The target is small ribosomal subunit protein uS5 from Karelsulcia muelleri.

Target sequence: MTVLKKNEKIKLELKEKLVMVNRVCKVTKGRRYFSFTALVIKGDENGVVGYGFGKAKEAQDAIYKAGEKAKKKLLKINIIKGGTIPHEQEAKYCGARVFICPASEGTGIIAGGAVRSVLEAVGLTNVLSKSKGSSNKINCIKATILALSKLRTVNTIALERGISISKILIG

Starting binder sequence: GGESWYFEQDATEAEIERMLRNMYRQLGSVEEFAKFARLMAKYYKPEQRRLFMRVYRKVLREVQ

Predicted starting complex, target first:
């Protein structure tokens, strides 16, 4: 397991996946006020992935904030030969339970939407997954990230420190 | 309260239409609908984006 070093962040090209946007309505003094929340996953498809949740009055700003939060807490895993993970792993976050399992070349990613977004963003190409319990997408993503973090080669880094010292936008 | 809009890369035409009509209803204006729908389009894979944009234009014509 390794934490991304600052000089390794220079080469990272994070792709952004928008998972969900939700509009929140608040009624005050007989008027409706709207804000947006967004759930974003960022990953380099080469072992690095993170997620973020943002809120703002405009949808685009919520998405931006979510992306910036995703860069602050990145997970690095070692994708083994064949585009898969080294062993089975389960994790639970609140009511969401996610199970991931190695798969042979040609299997592809077998996952529900939110879990699939994480697995794709991290760069896995052959993995089986099941989710049980809560279908809440945020909790499913958190459970998936937690499961990935328990793999033998997983590390966490602070993106914000990398940005303040490095010229690259990393994830 | 509110409704969530999910970015499914394998959604059918009918699912996309239902989502976009819901989006228009929730945003309440053609201008806001167009702005947000075009933003969403950036997050689809090319083939899915073409389907999304086709449905978006259909809905846009019908709500104007």
């Amino acid at each position: 397991m390794t934490v991304l070093k600052k000089n390794e962040k220079i080469k990272l090209e994070l792709k952004e996946k928008l998972v969900m946007v939700n509009r929140v309505c608040k009624v005050t003094k007989g008027r409706r006020y709207f804000s947006f929340t967004a759930l974003v996953i960022k990953g380099d498809e080469n072992g690095v992935v993170g997620y973020g949740f943002g809120k703002a009055k405009e949808a685009q700003d919520a998405i931006y904030k979510a992306g910036e939060k995703a860069k602050k807490k990145l997970l690095k895993i070692n994708i083994i030969k064949g585009g898969t993970i080294p062993h089975e792993q389960e994790a639970k976050y609140c009511g969401a339970r996610v199970f991931i399992c190695p798969a042979s070349e040609g299997t592809g990613i077998i996952a529900g939407g939110a879990v699939r977004s994480v697995l794709e963003a991290v760069g896995l190409t052959n993995v089986l997954s099941k989710s049980k319990g809560s279908s809440n997408k945020i909790n499913c993503i958190k459970a998936t990230i937690l499961a990935l973090s328990k793999l033998r080669t997983v590390n966490t880094i602070a993106l914000e420190r990398g940005i303040s010292i490095s010229k690259i936008l990393i994830g | 309260g509110g409704e969530s809009w999910y970015f499914e890369q394998d959604a059918t035409e009918a699912e996309i239409e239902r989502m976009l009509r819901n989006m228009y209803r929730q945003l309440g204006s053609v201008e806001e609908f167009a702005k947000f729908a075009r933003l969403m389009a950036k997050y689809y894979k090319p083939e899915q984006r073409r389907l999304f944009m086709r449905v978006y234009r259909k809905v846009l014509r019908e709500v104007q």

All structures and effects on binding here are computed predictions, not measurements.

What happens when the binder takes Q to M at position 26? The prediction is essentially unchanged, so the parent sequence stays. This first-helix residue hydrogen-bonds to target R23 through its backbone, which methionine does too.

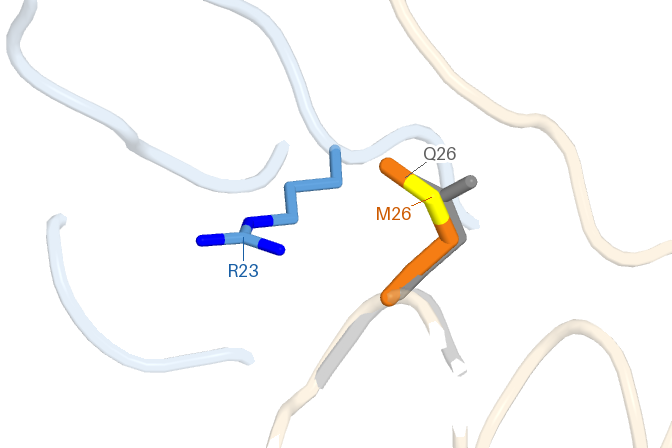
Q to M at position 26 beside target R23, with the old side chain gray, the new one orange and the target blue. Throughout, dashed lines are the polar contacts of just the one model drawn; only those that persist from model to model count as bonds in the text.

How does Y to R at position 6 fare? It comes out level and is not kept. On the binder's strand, Y6 lies against target M20 and K137. Arginine leaves M20 and brings a like charge near K137, while binder F7 loses its backbone bond to target V19. The contacts do not explain why this costs so little.

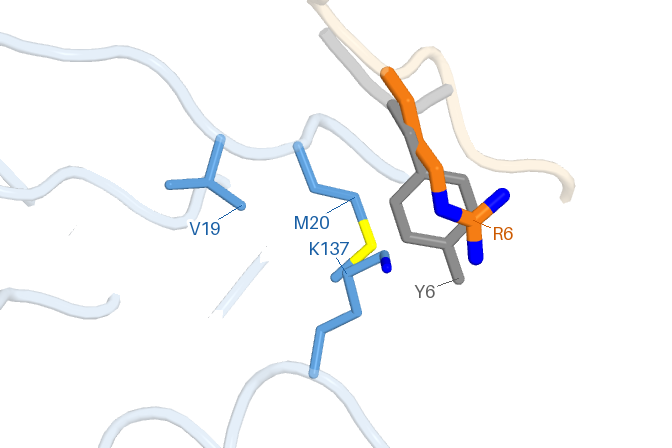
Y to R at position 6, with target V19, M20 and K137.

What about W to F at position 5 together with Y to F at position 6? The variant roughly ties, and the parent sequence stands. Binder W5 makes a backbone bond with target V21 and rests against target V21 and F36. The variant's placement is too uncertain to say what either phenylalanine touches.

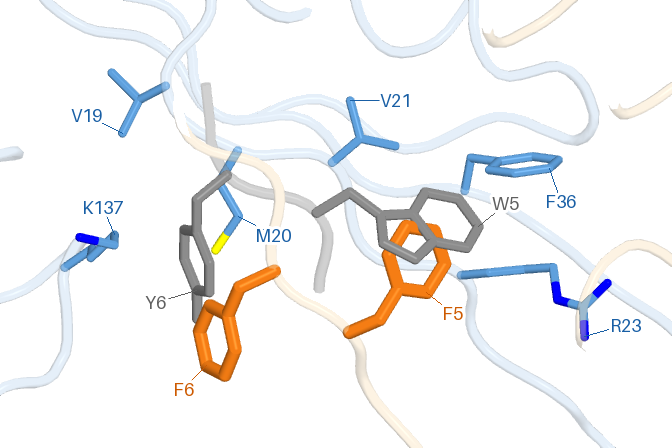
W to F at position 5 and Y to F at position 6, overlaid on the parent sequence's pose near target M20, V21, F36 and K137.

Does Y to V at position 6 matter? There is no clear predicted change, so tyrosine stays. Valine also reaches target M20 and K137, suggesting that these contacts need no ring.

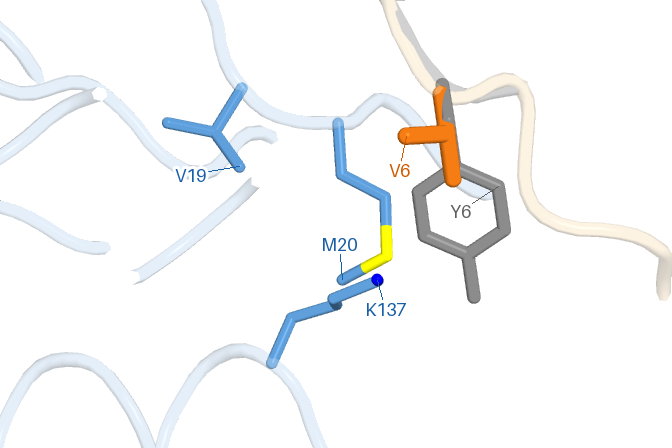
Y to V at position 6, with target V19, M20 and K137.

What follows from F to V at position 7? The predicted gain is large, and this variant becomes the parent sequence. Phenylalanine spreads over target L18, V19, M20 and V21, whereas valine keeps just the L18 contact and the backbone bond to V19. Binder Y6 now meets target V19 and binder L39 meets target A59, though binder S4 eases off target M20. Small, beta-branched valine suits strands and may let the paired backbones settle together better.

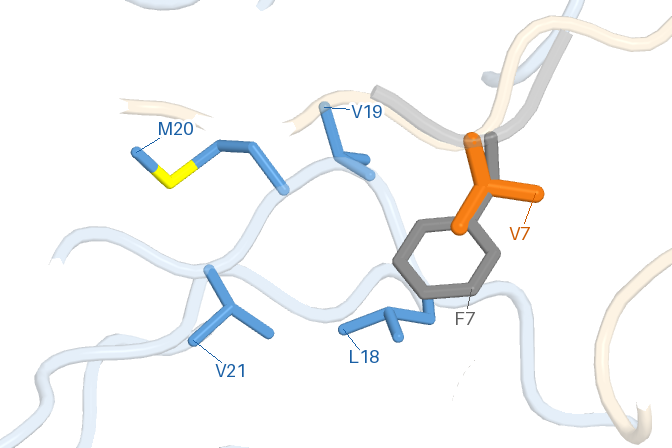
F to V at position 7, with target L18, V19, M20 and V21.

With V7 in place, what does G to N at position 2 do? The score hardly moves, and the edit is dropped. Glycine in this terminal loop only grazes target N22 and R23, and asparagine finds no lasting partner.

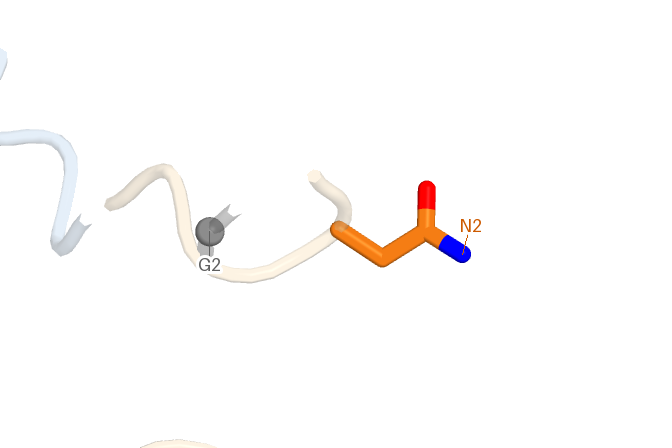
G to N at position 2, with the earlier binder overlaid on the variant's pose.

How do W to A at position 5 and F to W at position 36 fare together? They come out behind in the prediction. Alanine keeps the backbone bond to target V21 but loses the contact W5 now has with target R23. On the binder's second helix, W36 retains target V21 but gives up A59. The backbone bond from binder E3 to target R23 also goes. Either edit could be responsible, and neither is kept.

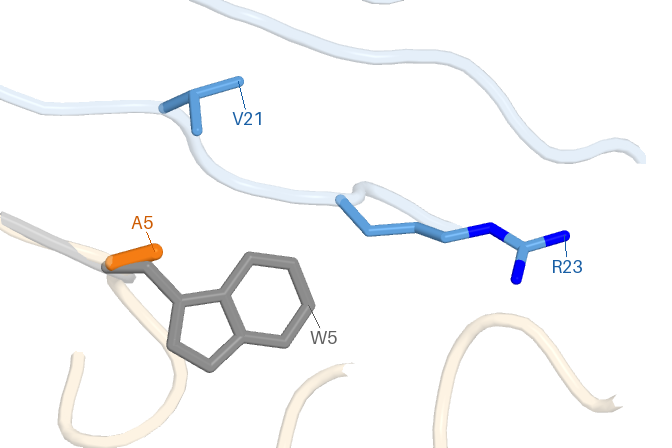
W to A at position 5, with target V21 and R23.

What is the effect of K to L at position 45? The variant is far inferior by the score, so lysine stays. This binder loop residue forms a salt bridge with target E120, while leucine holds no stable contact. Losing the charge pair is the likely cause.

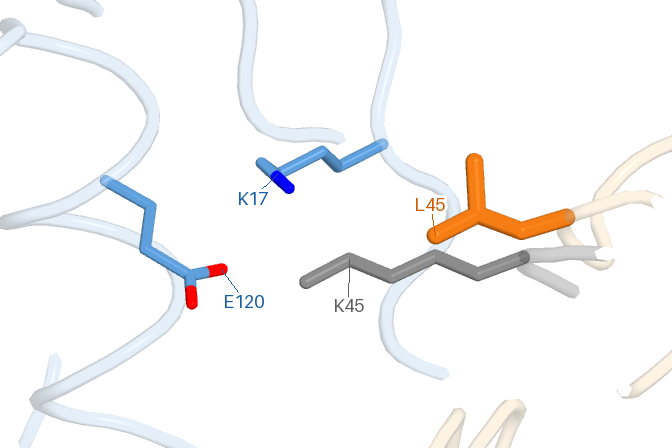
K to L at position 45, with target K17 and E120.

Where does Y to R at position 43 land? It falls far behind in the prediction and is discarded. From the second helix, tyrosine leans on target L18 and I63. Arginine keeps L18 and gains a salt bridge with target E16, but leaves I63. Binder E3 also loses its bond to target R23, and binder L39 its contact with target A59. The new charge pair apparently cannot replace a ring on this hydrophobic patch.

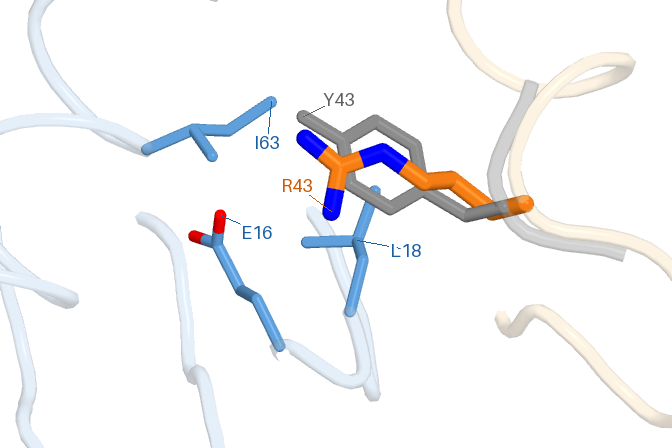
Y to R at position 43, with target E16, L18 and I63.

What comes of W to F at position 5 with K to E at position 45? The result is a predicted loss, and the parent sequence stands. F5 keeps the backbone bond to target V21, but both it and binder E3 let go of target R23. E45 faces target E120 with a like charge. Given the earlier leucine result, the broken salt bridge is the likelier cause, though this variant does not isolate it.

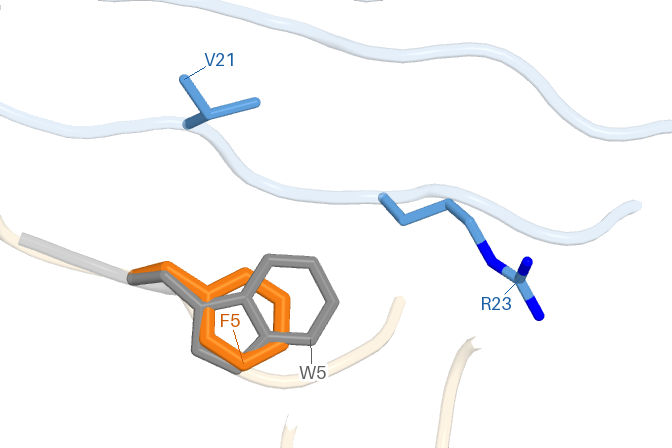
W to F at position 5, with target V21 and R23.

How about G to T at position 2 with S to L at position 4? This pair is inferior by the score and is set aside. T2 only brushes target N22, while L4 settles against target M20 and N22, which serine merely skims. Binder W5 and M40 gain contacts with target N22 and V21 respectively, and binder E3 loses its bond to target R23. The contacts give no clear reason for the loss.

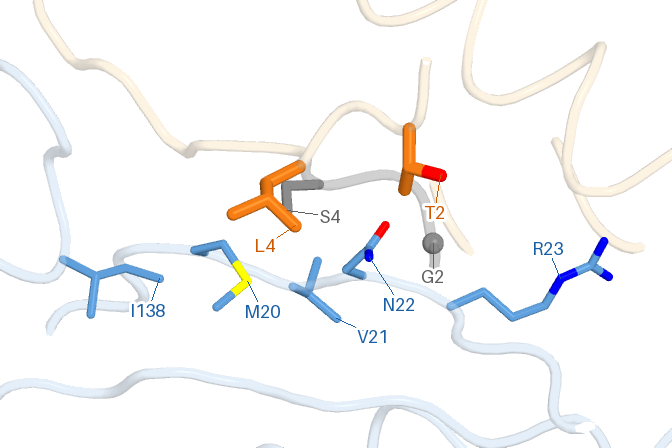
G to T at position 2 and S to L at position 4, near target M20, N22 and R23.

What does E to L at position 3 change? The prediction stays about even, and glutamate remains. Leucine grazes target N22 and lacks the backbone bond to target R23, so losing that bond probably does not by itself explain the earlier setbacks.

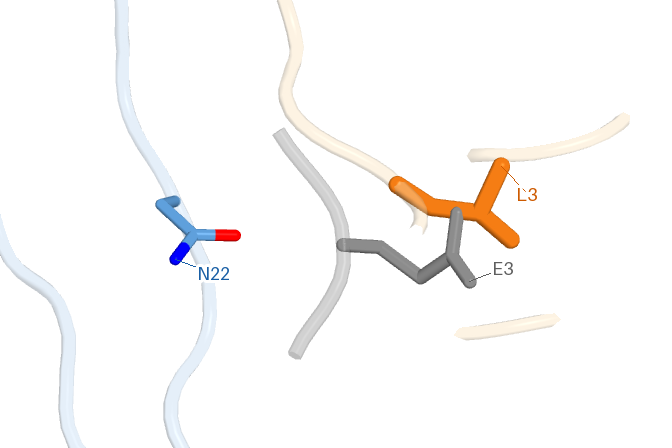
E to L at position 3, with target N22.

How does E to W at position 8 compare? It comes out behind in the prediction and is dropped. Just past the binder's strand, glutamate forms a salt bridge with target K137. Tryptophan trades this for contact with target V19, G113 and A114, which seems to be worth less than the charge pair.

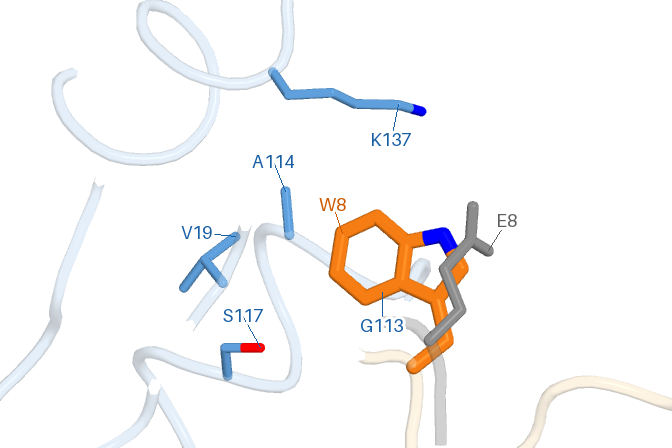
E to W at position 8, near target V19, G113, A114 and K137.

What results from S to P at position 4 with W to F at position 5? The variant is superior by the score and becomes the parent sequence. Proline nestles against target M20 and N22, and F5 keeps the backbone bond to target V21, although binder positions 3 and 5 both release target R23. Leucine at position 4 makes similar contacts in a losing variant, so proline's rigidity at the strand's entrance may matter, but neither edit can be credited alone.

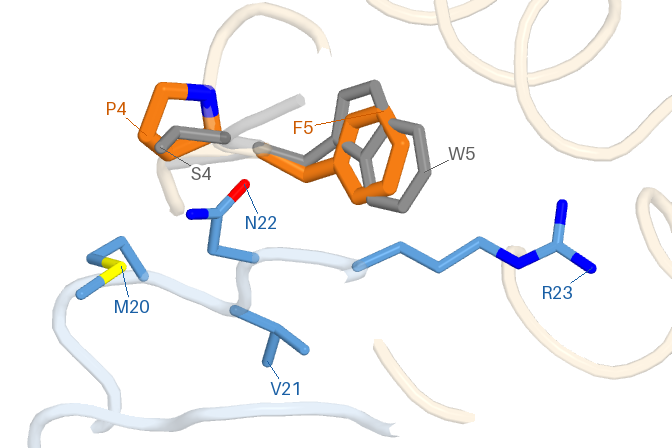
S to P at position 4 and W to F at position 5, with target M20, V21, N22 and R23.

On that background, what does F to L at position 36 do? It brings a predicted gain and is carried forward. The binder's phenylalanine presses against target V21, F36 and A59, while leucine only just reaches them. The contacts alone do not explain the gain, but less bulk may let the helix sit more comfortably, consistent with the loss for the variant carrying tryptophan here.

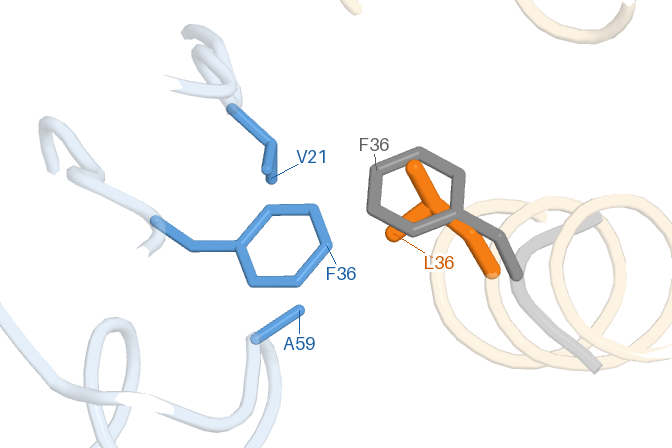
F to L at binder position 36, with target V21, F36 and A59.

How does L to Y at position 39 turn out? It is about level by the score, so leucine stays. From the second helix, leucine covers target A59, Q60 and I63, and tyrosine keeps the latter two. Binder F5 gains target V21, and binder Y43 shifts from target I63 to K17, changes that may offset one another.

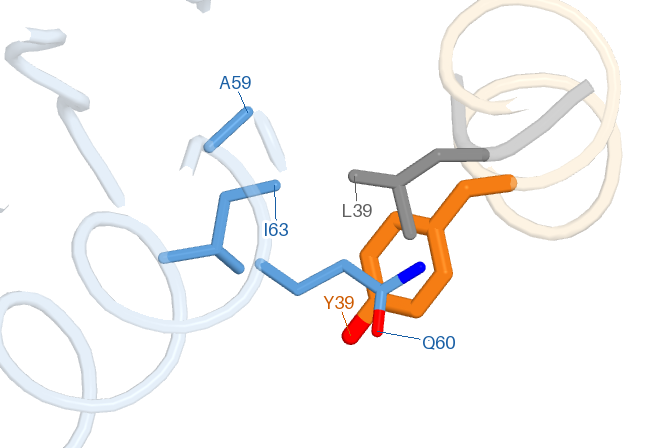
L to Y at position 39, with target A59, Q60 and I63.

What happens with E to N at position 3 and L to M at position 39? The pair gives a predicted loss and is not kept. Position 3 skims target N22 either way, but methionine retains only target I63, giving up A59 and Q60. That points to position 39, although the edits are not separated.

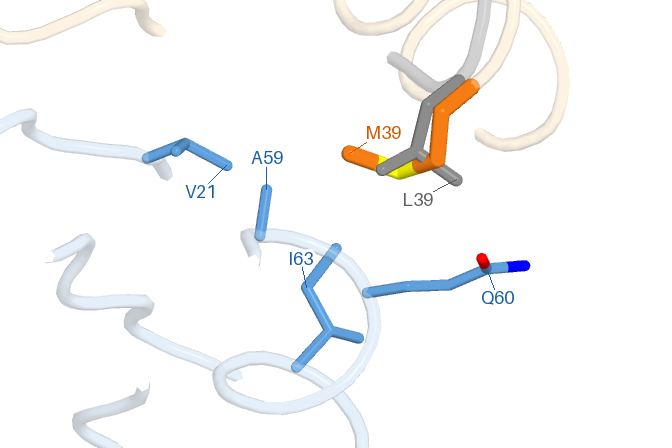
L to M at position 39, with target V21, A59, Q60 and I63.

The best variant overall combines S to P at position 4, W to F at position 5, F to V at position 7 and F to L at position 36. It comes out far ahead of the start in the prediction, with a confidently modelled interface.

Its sequence is: GGEPFYVEQDATEAEIERMLRNMYRQLGSVEEFAKLARLMAKYYKPEQRRLFMRVYRKVLREVQ

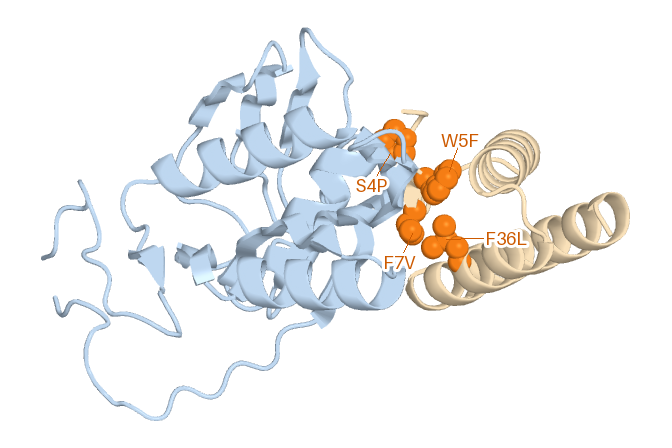
The whole final complex, with the target pale blue, the binder pale orange and the side chains that differ from the start as orange spheres.

Against this target, the predictions favor a binder strand whose positions 5 and 7 make backbone bonds with target V21 and V19. Valine is much preferred to phenylalanine at 7, P4 and F5 help as a pair, and position 6 is tolerant. On the second helix, they favor leucine over an aromatic ring at 36, leucine or tyrosine at 39 against target Q60 and I63, and tyrosine at 43 over target L18 and I63. They also favor complementary charges, with binder E8 facing target K137 and binder K45 facing target E120. The things to avoid are breaking those salt bridges, placing arginine at 43, and keeping bulky rings at 7 or 36 merely because they touch more of the target.